The target is an ABC transporter permease from Chryseobacterium, or possibly one domain of it.

Target sequence: MELKEENLINIHHFLPHREPMLMVDYILELTPEKVVTSFEIKADNIFVHNNQFVEAGLIEHSAQTSSSILGQSFFANPESNTKVIGFITNIKKIEIFGLPEAGNKIFSKASLISKYENICQIFCETFLDEKLLIRTEISLFIQEVK

Starting antibody Fv, with heavy and light chains each numbered sequentially: VH: QVQLQQSGPGLVKPSGTLSLTCAVSGAIDDEFVIYSWVRQSPGRGLEWIGGIYPSGTTKYSPSLKSRVTMSVDQPKNQFSLHLTSVTAADTAVYYCARRQLMLSYWGQGTLVTVSS VL: DIQLTQSPSSLSVSVGDRVTITCRASQANSERLAWYQQKPGKAPKLLLYAADTLKSGVPSRFSGSGSGTDFTLTISSLQPEDFATYYCQHNGFRLFFGGGTKVEIK

Modelled complex:
């Protein structure tokens, strides 16, 4: 499977989210089983309170990062105009080790743990520099949309 | 701290195969890491050749794809480059590198000369 | 393919000078740009990534800026150890390098 640079640049091709709920800026790496993202936390972000990006923001960013793995099915099946959407069915093993601040740039790594029928399980970790901020396991239900 | 040590012959005959190996000071087991090769020559500058994940999945530069093979030997903590049908245009310093997001760790470089 | 054009190709400067190197991409690459320093006989060394994020251990006199197609590397006060060749690099699915900028002693 080959991915083109122009397709990887546009996050709107990978996620349905839009401002003010879009919590991923760029996809930095993408394979069938992995994604790496970056996100700059702006002071006016809806999850910033007292200059701090709160737990709900980190969880939302993690969910969006994990969901972006599904965007690659659009490119892996060139015969299809079918769009794949993932619905979060479960978030478990949430561990938060710290919260970033406005102005910080965070990086997330997500990997596919397993896929069975329409359920994907994804492991996601988010970092500020080299400091781990959050670790989650996310279950997605896959639905094809035309 | 990861260290990369390159080995392989520095002289290759035209139409032969260039073969280099890179030994890694740590395990090759993080699926977010791409073990990569880059070359540098006066006429072409720095040029990415490709990379390989621990799983064996590869990414190759389109201009070299037909002549490039990469492999990983996880038990030996090594990864390798093979470039076939070489010409004088393939004379360069070859670097191995470890990419997690960026090419943060590089081997020492190996000058490979293609000459009869 | 993304072409990266660095300017100038070389600079002749003195210790203490402010140095600015530019990198222009042939198409928008968002913040997928890195900067490397290379000294003769050595492998390149990563300085910055994501256009403006300083790698741990790199002196704060180095800074990066830019977005879209136009990027800069700045050395606020050049030190003797900063004489080197500097490369920009697009860090996407494929990797593309600029032609380099040689910073030499005046």
């Amino acid at each position: 499977m080959e991915l083109k640079e122009e397709n990887l640049i546009n996050i709107h091709h990978f996620l349905p989210h839009r401002e003010p709920m879009l919590m991923v800026d760029y996809i930095l790496e993408l394979t069938p089983e992995k994604v790496v993202t970056s996100f700059e936390i702006k002071a006016d972000n809806i999850f910033v309170h007292n200059n701090q990006f709160v737990e709900a923001g980190l969880i939302e960013h993690s969910a969006q990062t994990s969901s972006s793995i599904l965007g690659q099915s659009f490119f892996a099946n060139p015969e299809s105009n079918t769009k794949v959407i993932g619905f979060i069915t479960n978030i478990k093993k949430i561990e938060i080790f710290g919260l970033p601040e406005a102005g910080n740039k965070i990086f997330s790594k997500a990997s596919l743990i397993s896929k069975y029928e329409n359920i994907c399980q994804i492991f996601c970790e988010t970092f500020l520099d080299e400091k781990l901020l959050i670790r989650t396991e996310i279950s997605l239900f896959i639905q094809e949309v035309k | 701290q990861v260290q990369l040590q390159q080995s392989g012959p520095g002289l290759v005959k035209p139409s032969g195969t260039l073969s280099l190996t890179c030994a890694v000071s740590g395990a090759i087991d993080d699926e977010f890491v791409i073990y990569s090769w880059v070359r540098q020559s006066p006429g072409r500058g720095l040029e990415w050749i490709g990379g390989i994940y621990p799983s064996g999945t590869t990414k190759y530069s389109p201009s070299l794809k037909s002549r490039v093979t990469m492999s990983v030997d996880q038990p030996k903590n090594q990864f390798s480059l093979h470039l076939t049908s070489v010409t004088a245009a393939d004379t360069a310093v070859y670097y191995c590198a470890r990419r997690q997001l960026m090419l943060s760790y590089w081997g020492q470089g190996t000058l490979v000369t293609v000459s009869s | 393919d993304i072409q990266l054009t660095q300017s100038p190709s070389s600079l002749s400067v003195s210790v203490g000078d402010r140095v600015t190197i530019t990198c222009r991409a042939s198409q928008a690459n968002s913040e997928r740009l890195a900067w490397y320093q290379q000294k003769p006989g050595k492998a390149p060394k990563l300085l910055l990534y994501a256009a403006d994020t300083l790698k741990s251990g790199v002196p704060s006199r180095f800074s990066g800026s830019g977005s879209g197609t136009d990027f800069t590397l700045t050395i606020s006060s050049l030190q003797p150890e900063d004489f080197a060749t500097y490369y920009c690099q697009h860090n996407g699915f494929r990797l593309f390098f600029g032609g380099g900028t040689k910073v030499e002693i005046k």

All structures and outcomes described here were computed, and none was measured in an experiment.

The first variant changed heavy Phe32 to Gly in CDR-H1 and light Asp52 to Thr in CDR-L2. The starting design could not be placed reliably on the target, so neither residue had identifiable partners. The pair was predicted to diminish binding and was dropped. The variant's placement was also uncertain, leaving no contacts to explain the result.

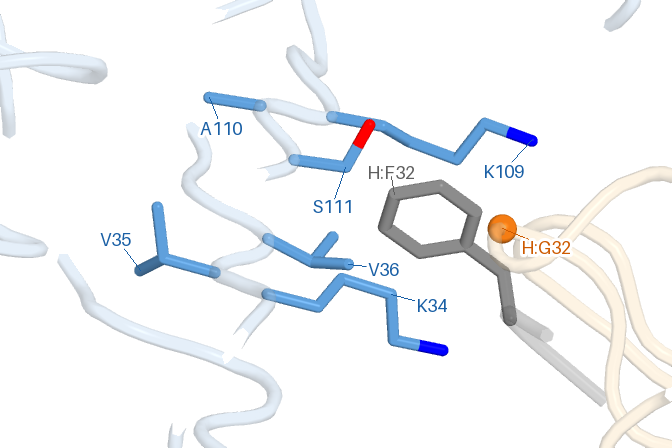
Heavy Phe32 to Gly near target Lys34, Val36 and Lys109, with the old side chain gray, the new one orange and target residues blue. Dashes in these pictures mark polar contacts in a single prediction; the text counts only contacts that most of the models share.

Again from the starting design, heavy Met102 to Pro in CDR-H3 was combined with light Arg32 to Lys in CDR-L1. These mutations were predicted to boost binding greatly, giving the best design so far. In a now well-defined complex, Pro102 rested on target Phe107, while Lys32 lay against target Leu28 and hydrogen-bonded to the backbone of Glu5 and Leu28. Lysine's compact ammonium group may fit between those backbone segments better than arginine's broad guanidinium, although the proline could share the credit.

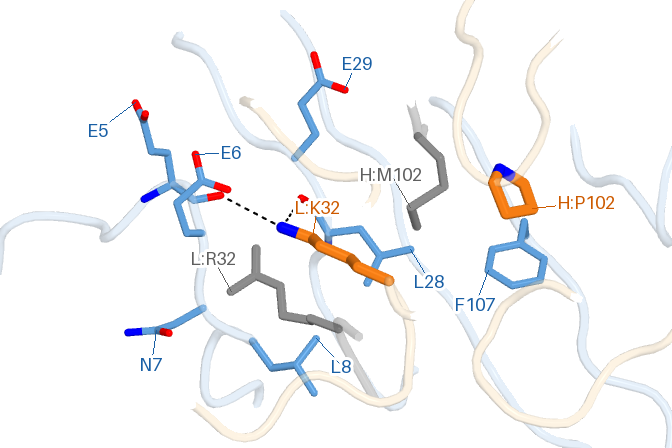
Light Arg32 to Lys and heavy Met102 to Pro, with target Glu5, Leu28 and Phe107.

The next variant carried heavy Phe32 to Ser and light Ser56 to Tyr. Phe32 had covered a patch of target strand residues, Lys34, Val36, Lys109, Ala110 and Ser111, while Ser56 in CDR-L2 had hydrogen-bonded to target Asp129. Binding was predicted to diminish sharply, and no reliable placement remained. Serine probably could not replace the ring's broad nonpolar contact, and tyrosine may have crowded the Asp129 loop.

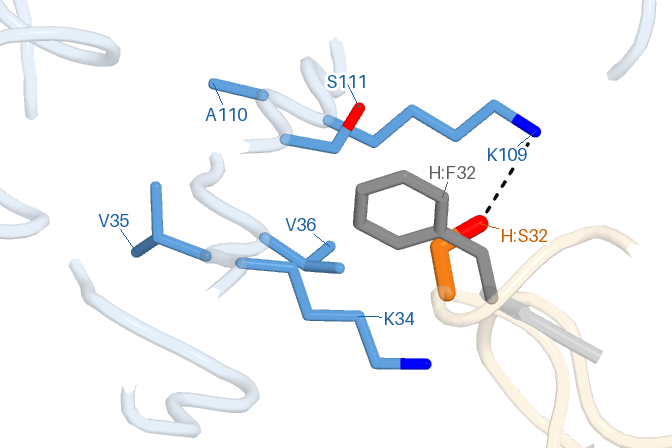
Heavy Phe32 to Ser, with target Lys34, Val36, Lys109, Ala110 and Ser111.

Heavy Glu31 to Lys was then paired with light Gly92 to Leu. Glu31 in CDR-H1 had leaned on target Lys34 and bonded to it through its own backbone, whereas Gly92 in CDR-L3 had no lasting contact. Together they were predicted to diminish binding severely. The binder's position became uncertain, perhaps because a positive charge now neighbored Lys34, or because leucine disturbed a loop that needed glycine's flexibility.

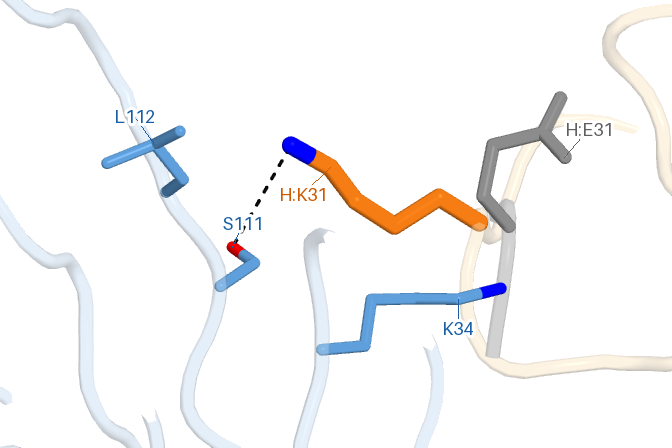
Heavy Glu31 to Lys beside target Lys34 and Ser111.

Heavy Ser55 to Asp was a single mutation in CDR-H2, at a residue with no persistent target contact. It was predicted to boost binding and became part of the best design so far. Asp55 made no lasting contact either, so the gain had no direct explanation at the interface.

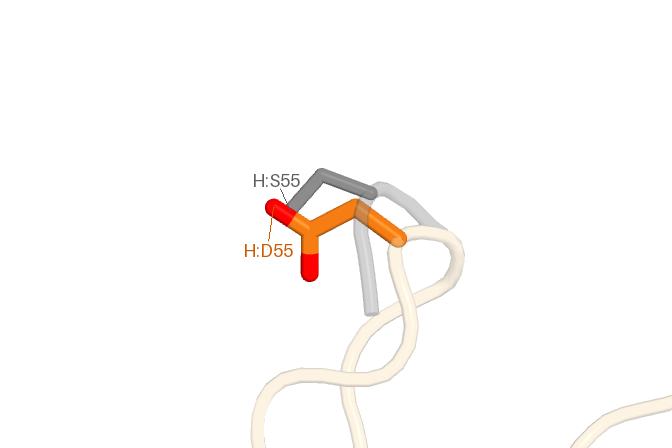
Heavy Ser55 to Asp, with no target residue near enough to be shown.

Another variant joined heavy Tyr53 to His with light Gly92 to Asn. Tyr53 in CDR-H2 had not consistently reached the target, and Gly92 had only grazed target Glu5. The pair was predicted to diminish binding greatly, leaving no dependable model of the complex. Such sparse contacts explained little. Both replacements of Gly92 had accompanied large losses, hinting at a role in loop shape, but neither was tested alone.

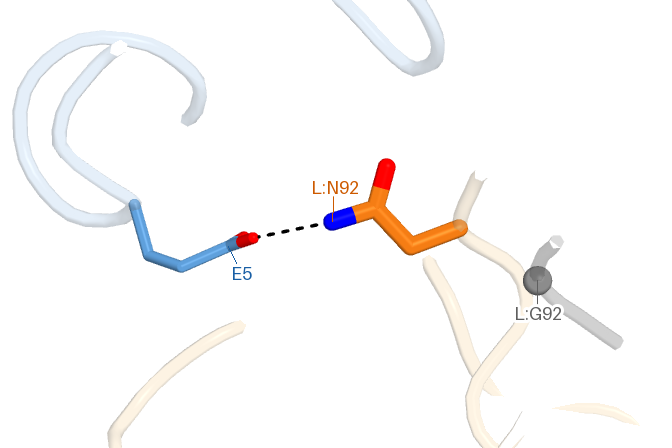
Light Gly92 to Asn near target Glu5.

Heavy Leu103 to Ser came together with light Tyr49 to Val. Leu103 in CDR-H3 had rested against target Glu130, and the framework residue Tyr49 had touched Phe107 and Asp129, hydrogen-bonding to the latter. This variant was predicted to diminish binding. Ser103 merely brushed Glu130, Val49 lost steady contact, heavy Leu101 left target Val36, and light Phe93 lost its backbone bond to Glu5. The shorter side chains apparently could not span the gap, and valine also lacked tyrosine's hydroxyl.

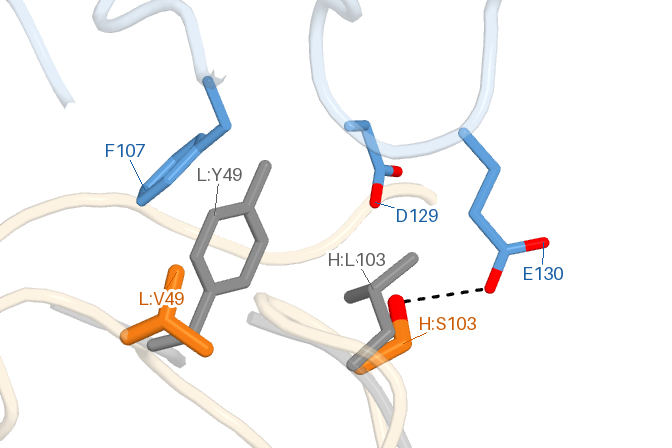
Light Tyr49 to Val and heavy Leu103 to Ser, with target Phe107, Asp129 and Glu130.

Within CDR-H3, heavy Pro102 to Gly was tried with heavy Ser104 to Met. Pro102 had lain on target Phe107, and Ser104 had no regular partner. Predicted binding was about unchanged, so the best design so far was kept. Neither new residue held a contact, but heavy Leu101 moved from target Leu28 and Glu29 to Phe107, Lys109 and Phe127, and heavy Arg99 lost its salt bridge with Glu29. The leucine may have compensated for the missing proline, which appeared dispensable in this setting.

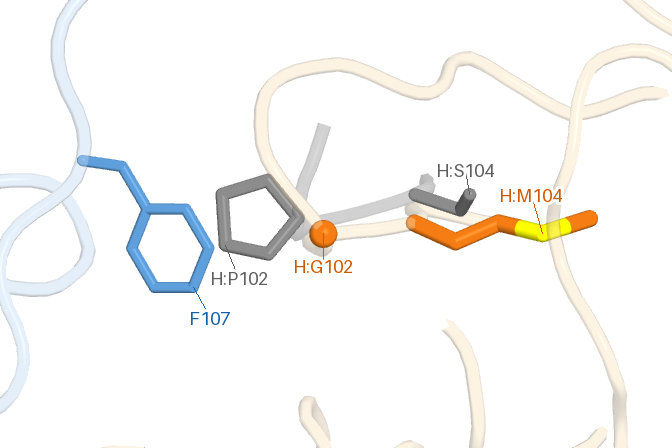
Heavy Pro102 to Gly and heavy Ser104 to Met, with target Phe107.

Heavy Arg99 to Asn and light Asp52 to Trp each altered a salt-bridging residue: Arg99 had paired with target Glu29, and Asp52 with target Lys105. The combination was predicted to diminish binding steeply, and the complex could no longer be modelled with confidence. Since the Arg99 bridge had just been lost without net cost, suspicion fell more on the bulky, uncharged tryptophan beside Lys105, though Arg99 might also have supported its own loop.

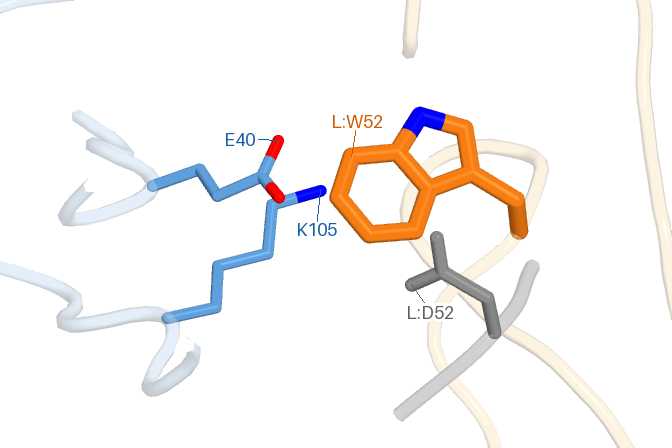
Light Asp52 to Trp near target Glu40 and Lys105.

Heavy Leu103 to Pro was next combined with light Lys32 to Arg. Leu103 had contacted target Glu130, and Lys32 had linked the backbone of Glu5 and Leu28. These mutations were predicted to diminish binding heavily. As in the starting design, arginine at light position 32 coincided with an uncertain placement. That supported a specific fit for lysine, although proline might also have distorted CDR-H3.

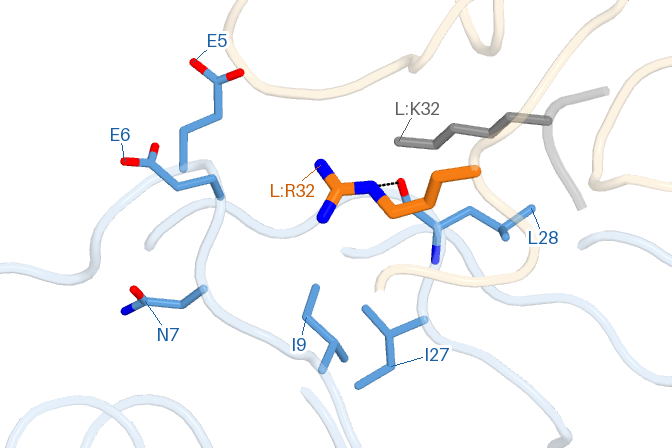
Light Lys32 to Arg, with target Glu5, Glu6, Ile27 and Leu28.

A further CDR-H3 variant changed heavy Gln100 to His and heavy Leu103 to Ile. Gln100 had scarcely reached target Lys109, while Leu103 had touched Glu130. The pair was predicted to boost binding and was carried forward as the best design so far. His100 hydrogen-bonded to Lys109 and lay against target Phe127, and Ile103 contacted both Asp129 and Glu130. Heavy Leu101 again traded Leu28 and Glu29 for Phe107, Lys109 and Phe127, while light Glu31 lost contact with target Leu8. Histidine's polar ring plausibly suited a site with both an amine and an aromatic neighbor, but isoleucine's wider contact may have helped too.

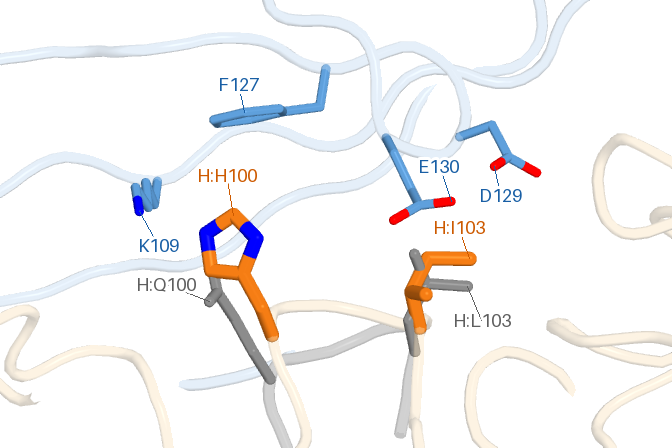
Heavy Gln100 to His and heavy Leu103 to Ile, with target Lys109, Phe127, Asp129 and Glu130.

The same positions were then varied by heavy His100 to Phe and heavy Ile103 to Pro. His100 had engaged target Lys109 and Phe127, and Ile103 the loop residues Asp129 and Glu130. Binding was predicted to diminish. Phe100 touched Val36 and Lys109 but could not hydrogen-bond, and Pro103 had no stable contact. Heavy Leu101 lost Lys109 and Phe127, and heavy Pro102 lost Phe107. A new salt bridge from light Lys55 to Asp129 apparently did not offset this loosening of CDR-H3. The complex nevertheless remained defined with Pro103, suggesting that light Arg32 had contributed to the earlier, larger loss.

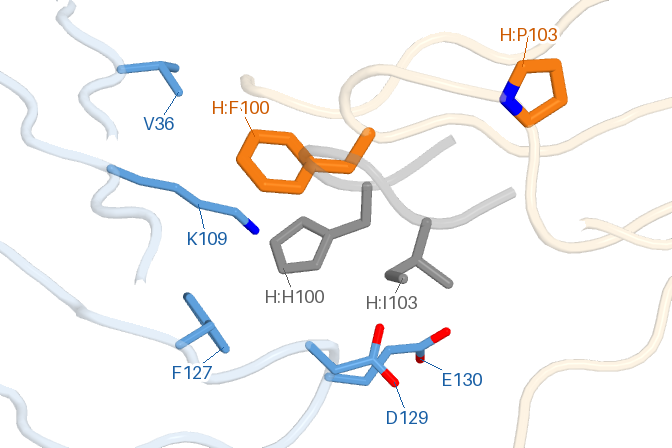
Heavy His100 to Phe and heavy Ile103 to Pro, with target Val36, Lys109, Phe127, Asp129 and Glu130.

Heavy Glu31 to Asp was paired with light Phe93 to Leu. Each original residue had used its backbone to bond to the target, Glu31 to Lys34 and Phe93 to Glu5, against which Phe93 also rested. The variant was predicted to leave binding essentially the same and was not adopted. All these contacts survived, probably because backbone bonds tolerate side-chain changes and the replacements preserved negative charge and hydrophobicity, respectively.

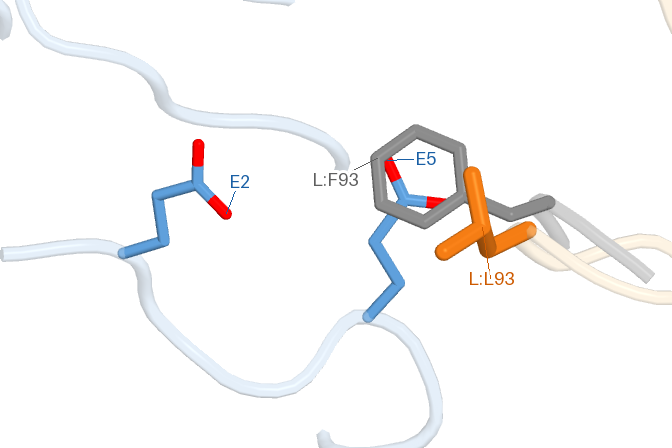
Light Phe93 to Leu beside target Glu2 and Glu5.

Heavy Phe32 to Arg was tried alongside light His90 to Tyr. Phe32 had spanned target Lys34, Val36, Lys109, Ala110 and Ser111, whereas His90 in CDR-L3 had only skimmed Glu6. Together they were predicted to diminish binding drastically. Arg32 touched Lys34 and Lys109 and bonded to the backbone of Val35, but it gave up the rest of the patch and brought its positive charge close to Lys34. Heavy Glu31 lost its bond to Lys34, heavy Leu101 lost Lys109, and Tyr90 only grazed Glu5 and Glu6. Repulsion and poorer nonpolar coverage were likely causes, though the tyrosine's effect could not be separated.

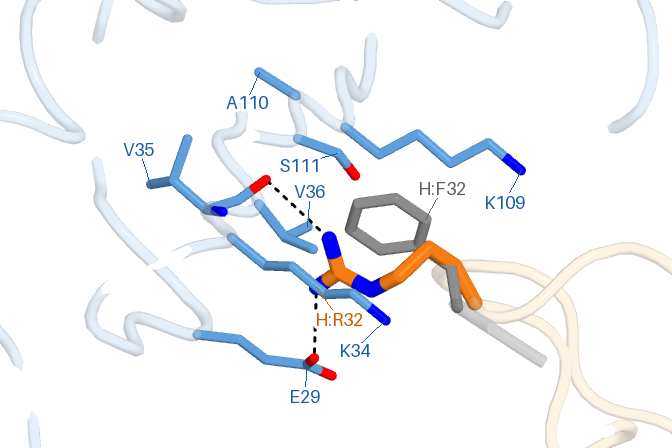
Heavy Phe32 to Arg, with target Lys34, Val35, Val36, Lys109 and Ser111.

The best design overall combined heavy Ser55 to Asp, Gln100 to His, Met102 to Pro and Leu103 to Ile with light Arg32 to Lys. It had a confidently modelled interface and was predicted to boost binding greatly over the start.

Final sequence: VH: QVQLQQSGPGLVKPSGTLSLTCAVSGAIDDEFVIYSWVRQSPGRGLEWIGGIYPDGTTKYSPSLKSRVTMSVDQPKNQFSLHLTSVTAADTAVYYCARRHLPISYWGQGTLVTVSS VL: DIQLTQSPSSLSVSVGDRVTITCRASQANSEKLAWYQQKPGKAPKLLLYAADTLKSGVPSRFSGSGSGTDFTLTISSLQPEDFATYYCQHNGFRLFFGGGTKVEIK

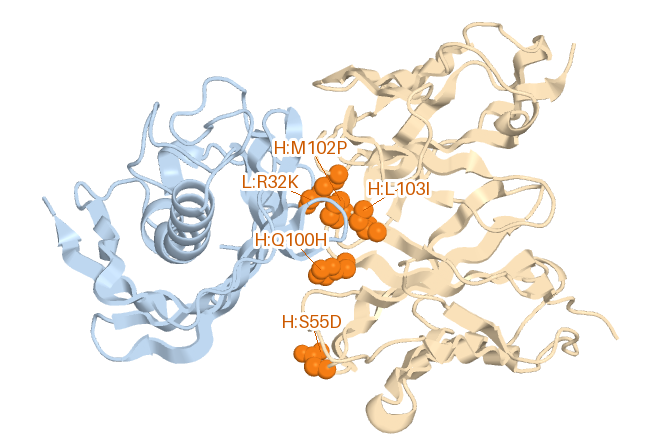
The whole final complex, with the target pale blue, the binder pale orange and side chains that differ from the start shown as orange spheres.

For this target, the predictions favored nonpolar cover over the exposed strands: an aromatic ring at heavy position 32 over Val36 and its neighbors, and heavy Leu101 across Val36, Phe107, Lys109 and Phe127. Beside these, they favored a hydrogen-bonding ring at heavy 100 and a branched aliphatic side chain at heavy 103. Light Lys32 joined the backbone of target Glu5 and Leu28, and light Tyr49 bridged Phe107 and Asp129.

Complementary charges surrounded these contacts. Heavy Asp30 paired with target Lys109, light Glu31 and Asp52 with Lys105, and light Lys55 with Glu130. Heavy Asp55 was favored despite making no steady contact. There was latitude for Asp at heavy 31, Gly at heavy 102 and Leu at light 93, in the pairings tested.

The predictions argued against positive charge near target Lys34, small residues in place of heavy Phe32 or light Tyr49, Ser or Pro at heavy 103, Arg at light 32, and replacement of light Asp52 or Gly92. Because each of these came with a second mutation, their individual effects remained inferences.